Designing a minibinder against a Pseudomonas DUF1842 protein

This site poses a mixed chemical problem: its strands and loops set greasy, polar and charged groups side by side, and a binder must accommodate them together. The target is a DUF1842 domain-containing protein from Pseudomonas, and the binder is a helical chain of 63 residues. All structures and binding effects here are computed, and only experiments could confirm them.

Target sequence: MNSTRIDPIRYLNGESSKFGKFTATTIVVRHPSYPPPHSELRIIGNTPYGGGAHGVILVIQRSEINIGKYQIAEKSDVTAIYGYGEPSYFDNNGTLEIEAFNSKDQYVKGRFSFTSEIADTTVNGEFEITGFERNQIEHPTLSSD

Starting binder: MTKEERKKKREKLIKTYSKPIDDLLDKIFANVKDEEEREELIWMYKGEILLDIIKVEVYLNDN

The two are predicted to dock like this:
């Protein structure tokens, strides 16, 4: 192997049984680190559609993020939003699987499968993301709060 | 509180706060020239804000 570097892996792809596939063009992973052991991981992937987006927001409210399967539900540690233009903010139920996670390397890999009652669809997808940063929307002044 | 009452309360929260959140985000992202980029940012931040509001309200009522 010569001196080439591995390109960063960043993708989130999903499919609604009703509305079709989406390939995220905007990918954001937020992992704010407040005093241990408090941690929250947000995984966001979407593409423009209908004056909004086709995509998902996954929120994991846990002090530690471990490999495994998590229930997506209103009262669980994991909640989801699905959007097809108009977002479905609740009644999204299913499973999120974290296949790999490393906070030091800013790396997460997983898959999700849930039913969105409001959108009347199933939503399945997978992601593998390096870099816990705002996505390819390139201007840093948009994040200066 | 029943499941149905809880659902209606959440729908009311979304209805109550969507406009003020939209107005705020429109101001915050007013300088984003690309319309698709601006719409995605608003969609993303609105989703996160409303989810947090709903979770806090559910938490306070369940105490």
């Amino acid at each position: 192997m010569n001196s080439t570097r591995i390109d960063p892996i960043r993708y989130l792809n999903g499919e609604s049984s009703k509305f079709g596939k989406f390939t995220a063009t905007t990918i954001v992973v937020r992992h704010p680190s407040y005093p241990p052991p408090h941690s929250e991981l947000r995984i966001i992937g979407n593409t423009p559609y209908g004056g909004g987006a086709h995509g998902v927001i996954l929120v994991i409210q846990r002090s530690e993020i471990n490999i495994g399967k998590y229930q997506i539900a209103e009262k669980s540690d994991v909640t989801a939003i699905y959007g097809y233009g108009e977002p479905s903010y609740f009644d999204n139920n299913g499973t999120l699987e974290i296949e790999a996670f490393n906070s030091k390397d800013q790396y997460v890999k997983g898959r999700f499968s849930f039913t969105s009652e409001i959108a009347d669809t199933t939503v399945n997808g997978e992601f593998e993301i390096t870099g816990f940063e705002r996505n390819q929307i390139e201007h840093p002044t948009l994040s200066s709060d | 509180m029943t499941k149905e009452e809880r659902k209606k309360k959440r729908e009311k929260l979304i209805k109550t706060y969507s406009k003020p959140i939209d107005d705020l985000l429109d101001k915050i992202f007013a300088n984003v020239k690309d319309e698709e980029e601006r719409e995605e940012l608003i969609w993303m931040y609105k989703g996160e804000i409303l989810l947090d509001i709903i979770k806090v309200e559910v938490y306070l009522n369940d105490n």

Each step alters the working design, meaning the best so far, and is judged against it. Swapped residues always belong to the binder.

1. What follows from swapping leucine 41 to isoleucine, at a second-helix position with no steady target contact? Predicted affinity is essentially unchanged, and the swap is dropped. Ile41 makes no lasting contact either, which probably explains the indifference.

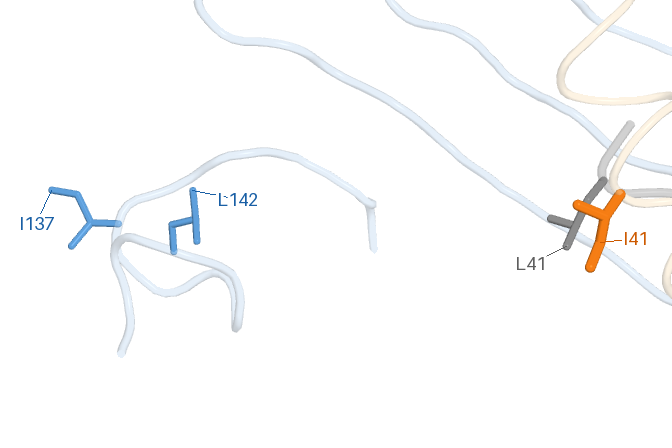
Leucine 41 to isoleucine with target Ile137 and Leu142; in the close-ups, the old side chain is gray, the new one orange and the target's residues blue. The close-ups each come from a single predicted structure, whose polar contacts are dashed; only those that persist from model to model count as bonds in the text.

2. Glu48, in the second helix, forms salt bridges with target Arg30 and Arg42 and lies against Ile44 and Ile57. How does glutamate 48 to aspartate fare? Predicted affinity falls sharply, so Glu48 stays. The variant has no reliable pose. Aspartate keeps the charge but is one carbon shorter, suggesting that reach matters here.

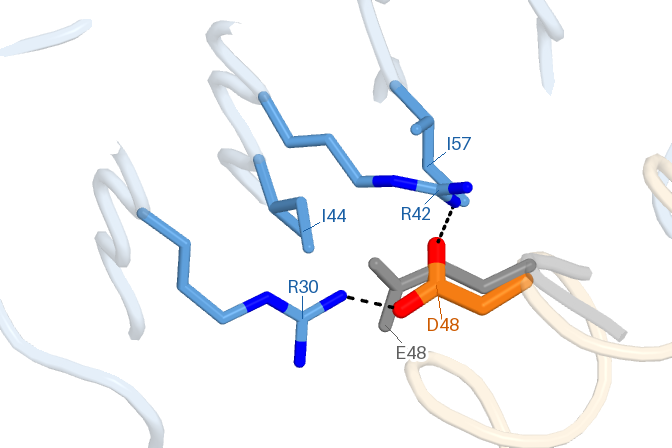
Glutamate 48 to aspartate, with target Arg30, Arg42, Ile44 and Ile57.

3. In the same helix, Glu39 rests on target Gly51, while Ile54 grazes target Tyr89 and Phe90. What comes of glutamate 39 to aspartate together with isoleucine 54 to leucine? The pair brings a predicted gain and enters the working design. Asp39 still meets Gly51, and Leu54 only brushes Tyr89. These small shifts do not explain the gain, and neither swap can be credited alone.

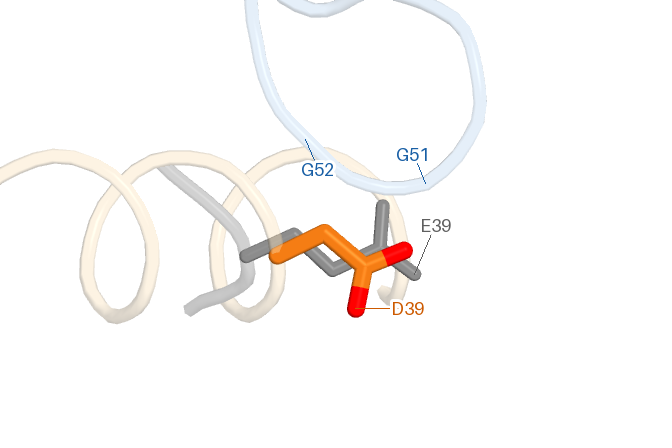
Glutamate 39 to aspartate, with target Gly51 and Gly52.

4. Glu40 hydrogen-bonds to target Thr26 and the backbone of Thr47, and touches Asn46 and Pro48. What does glutamate 40 to glutamine do? Predicted binding is stronger, and the swap is kept. Gln40 hydrogen-bonds to target Thr25, Thr26 and Asn46, while binder Trp43 gains a bond to the backbone of target Ala53. An amide both donates and accepts hydrogen bonds, which likely suits this neutral polar patch better than a carboxylate.

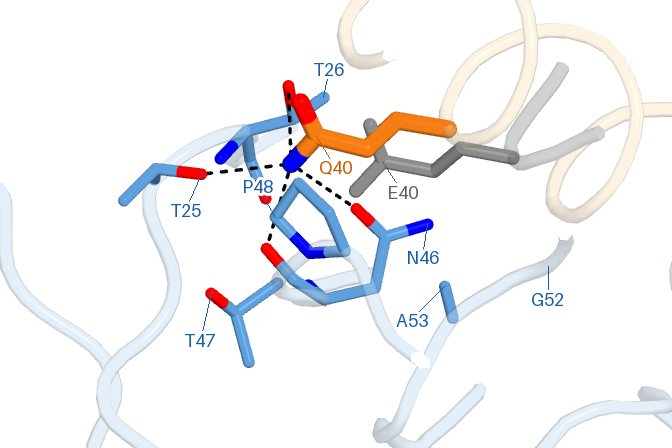
Glutamate 40 to glutamine, with target Thr25, Thr26, Asn46, Thr47 and Pro48.

5. Gly47, midway along the second helix, makes glancing contact with target Ile57, Ile81 and Pro87. What is the effect of glycine 47 to phenylalanine? The swap is predicted to destabilize the complex greatly and is discarded. The ring lies against target Ser88 and Phe90, but binder Trp43 loses its hydrogen bonds to the target backbone. The added bulk probably keeps the helix from seating closely.

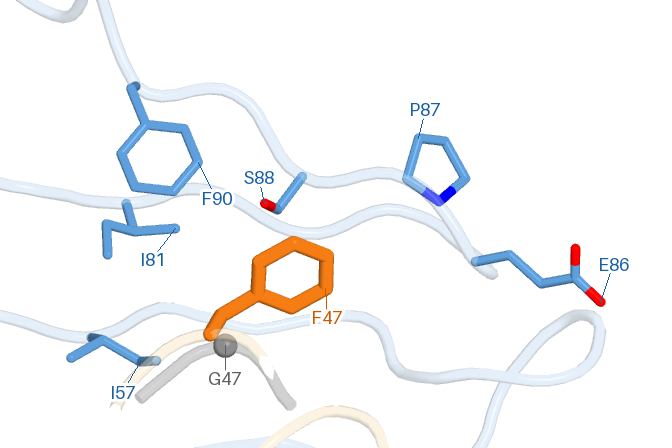
Glycine 47 to phenylalanine, with target Ile57, Ile81, Pro87, Ser88 and Phe90.

6. Trp43 covers a broad target patch including Asn46, Gly55, Ile57, Gly83 and Pro87, and hydrogen-bonds to the backbones of Ala53 and Gly85. Where does tryptophan 43 to lysine lead? Predicted affinity is far lower, and Trp43 remains. No dependable pose emerges. A flexible, charged chain is presumably a poor replacement for a flat ring on this glycine-rich surface.

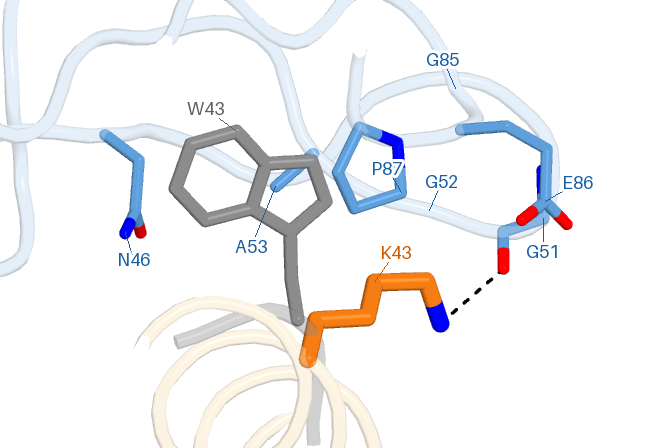
Tryptophan 43 to lysine, with target Asn46, Gly52, Ala53, Gly85 and Pro87.

7. Ile14, in the first helix, touches target Ser88 and Phe90, while Trp43 fills the patch just described. What happens with isoleucine 14 to proline plus tryptophan 43 to glutamine? The result is a large predicted loss, and both are set aside. The binder's placement is again uncertain. Proline can break a helix and glutamine lacks a ring, so either or both could be responsible.

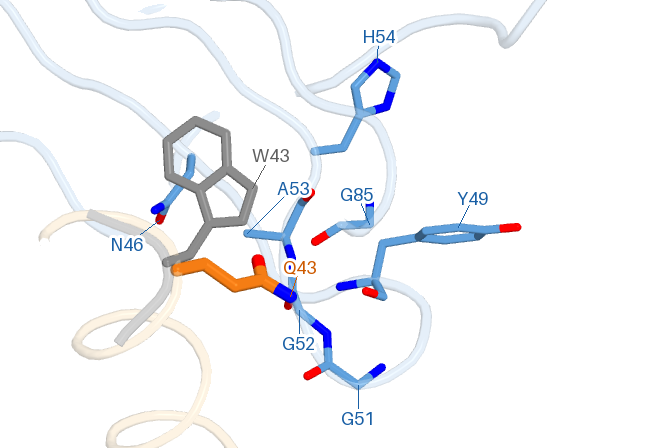
Tryptophan 43 to glutamine, laid onto the earlier design's pose, with target Asn46, Gly52, Ala53 and Gly85.

8. With Trp43 still spanning target Ala53, Gly55, Gly83 and Pro87, how does tryptophan 43 to phenylalanine compare? Predicted affinity holds about level, and the working design keeps tryptophan. Phe43 covers much of the same patch without the backbone hydrogen bonds. Aromatic packing therefore seems to matter more than those bonds.

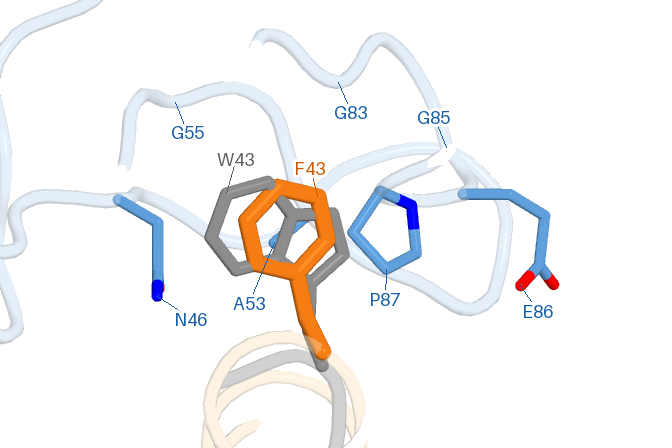
Tryptophan 43 to phenylalanine, with target Asn46, Ala53, Gly55, Gly83 and Pro87.

9. Asp52, a helical turn beyond Glu48, forms a salt bridge with target Arg42. What results from aspartate 52 to leucine? Predicted binding is much weaker, so Asp52 stays. Leu52 finds no steady partner, and binder Gln40 loses some hydrogen bonding. Removing a countercharge for Arg42 is the likely cause.

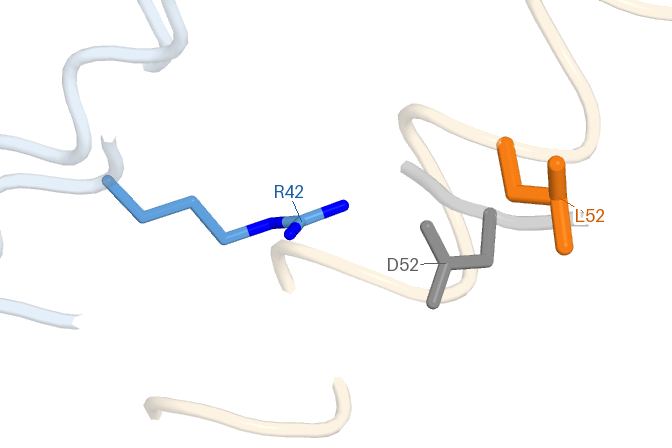
Aspartate 52 to leucine, with target Arg42.

10. Neighboring Leu51 sits against target Val59, Ile81 and Phe90. What does leucine 51 to histidine bring? Predicted affinity rises, and His51 joins the working design. It still touches Val59 and Ile81 and adds a hydrogen bond to target Thr79, while binder Lys55 bonds to the backbones of target Glu74 and Ser76. A ring that can both pack and hydrogen-bond plausibly suits this border between greasy and polar surface.

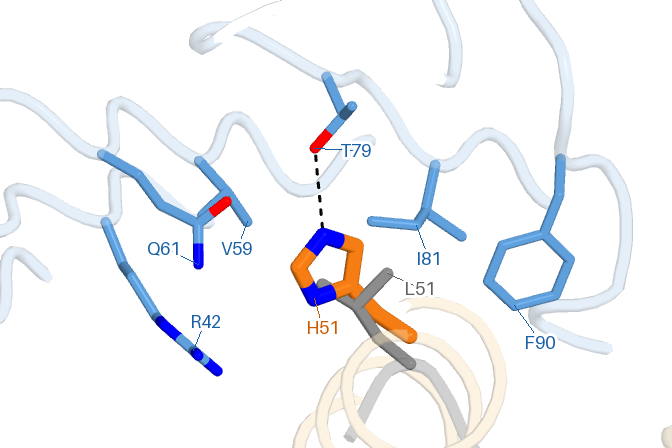
Leucine 51 to histidine, with target Val59, Thr79, Ile81 and Phe90.

11. Arg10, in the first helix, pairs with target Glu74 and Asp91, and Glu48 with target Arg30 and Arg42. How do arginine 10 to asparagine and glutamate 48 to tyrosine fare together? Predicted affinity drops steeply, and neither is kept. Asn10 bonds to the backbone of target Ser88, and Tyr48 lies on Arg42, Ile44 and Ile57. Both positions lose their salt bridges, a likely cost that cannot be apportioned between them.

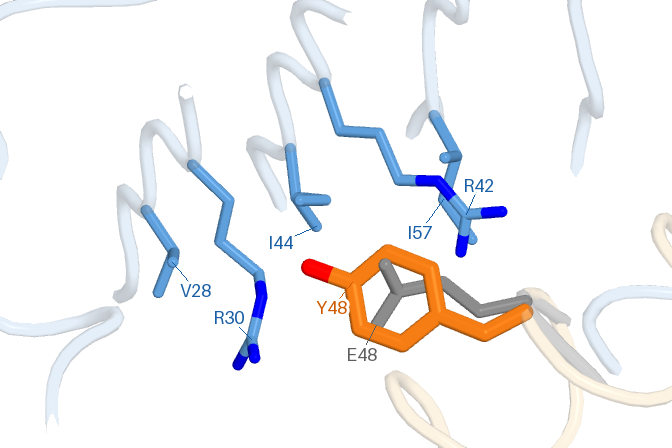
Glutamate 48 to tyrosine, with target Arg30, Arg42, Ile44 and Ile57.

12. Leu54 now rests on target Phe90. What follows from leucine 54 to isoleucine, the starting residue? The swap is predicted to stabilize the complex and is carried forward. Ile54 meets both Tyr89 and Phe90, and binder Arg10 gains contacts with the same pair. Isoleucine's branching may fit these rings better in this setting, hinting that leucine was not the source of the predicted gain in step 3.

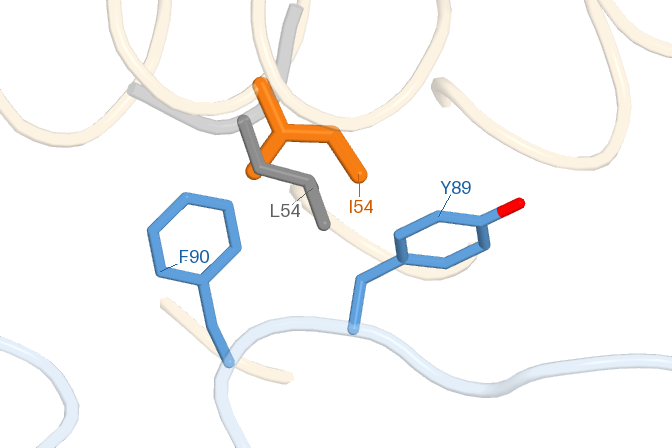
Leucine 54 to isoleucine, with target Tyr89 and Phe90.

13. Ile28, in the first helix, has no lasting target contact. What does isoleucine 28 to glutamine do? Predicted binding is about the same, and Ile28 is retained. Gln28 merely skims target Pro140, apparently too lightly to matter.

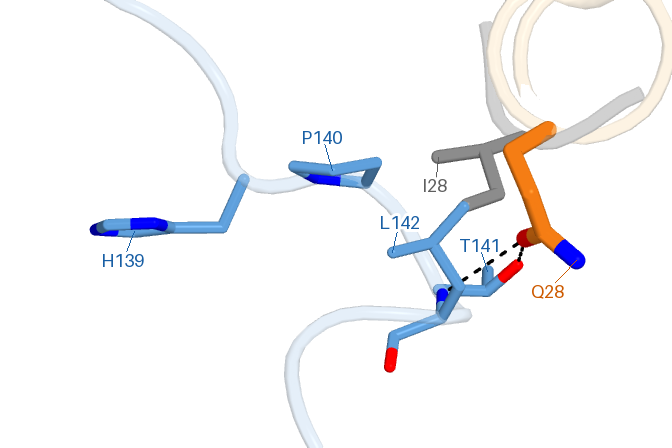
Isoleucine 28 to glutamine, with target His139, Pro140, Thr141 and Leu142.

14. In the second helix, Glu37 has no steady partner, while Met44 touches target Val28 and Ile44. What comes of glutamate 37 to glutamine with methionine 44 to serine? There is no clear predicted gain or loss, and the pair is dropped. Gln37 stays unengaged. Ser44 keeps the Ile44 contact and trades Val28 for a hydrogen bond to target Asn46, perhaps an even exchange.

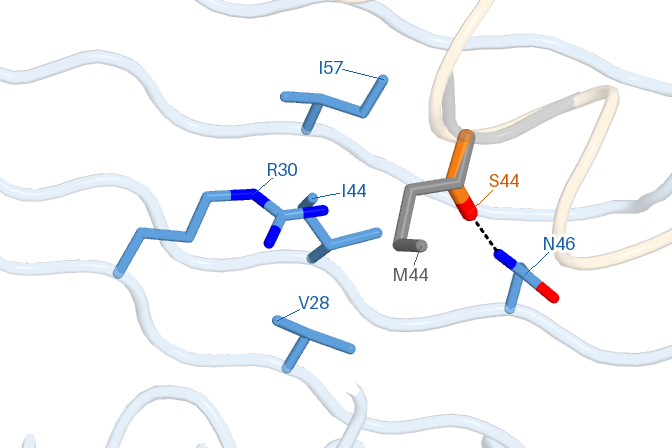
Methionine 44 to serine, with target Val28, Ile44 and Asn46.

15. Met44 thus still lies on target Val28 and Ile44. What about methionine 44 to alanine? Predicted affinity barely moves, so methionine stays. Ala44 touches only Ile44, with no new hydrogen bond, suggesting that the Val28 contact contributes little.

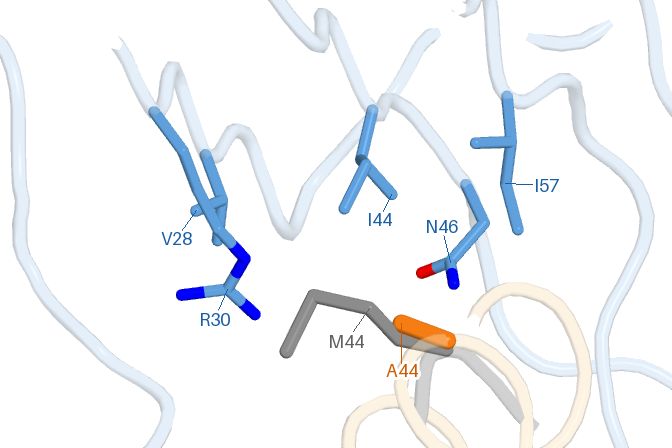
Methionine 44 to alanine, with target Val28 and Ile44.

16. Phe29, in the first helix, makes no steady target contact. How does phenylalanine 29 to tyrosine turn out? Predicted affinity stays much as it is, and the swap is not adopted. Tyr29 also lacks a lasting partner, so its hydroxyl probably adds nothing to the interface.

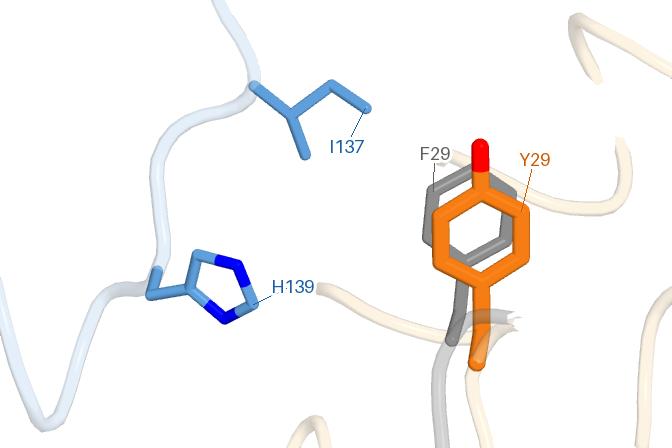
Phenylalanine 29 to tyrosine, with target Ile137 and His139.

The best design overall comes from step 12. It differs from the start by Asp39, Gln40 and His51, its modelled interface is confident, and its predicted binding is far stronger.

Final binder: MTKEERKKKREKLIKTYSKPIDDLLDKIFANVKDEEERDQLIWMYKGEILHDIIKVEVYLNDN

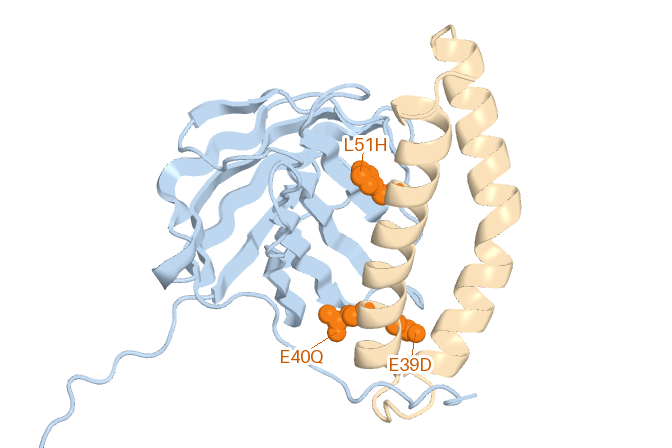
The whole final complex, with the target pale blue, the binder pale orange and side chains that differ from the start as orange spheres.

The predictions favor an interface carried mainly by the binder's second helix. They favor an aromatic ring at 43 over the target's glycine-rich patch, and glutamate at 48 with aspartate at 52 facing target Arg30 and Arg42. Glutamine suits 40, among target Thr25, Thr26 and Asn46; histidine suits 51, beside target Thr79; and isoleucine suits 54, against target Tyr89 and Phe90. Position 44 tolerates small side chains, and the swaps tried at 28, 29, 37 and 41 appear to matter little. The predictions argue against bulk at Gly47, a flexible polar chain at 43, a shorter acid at 48 and loss of the charge at 52.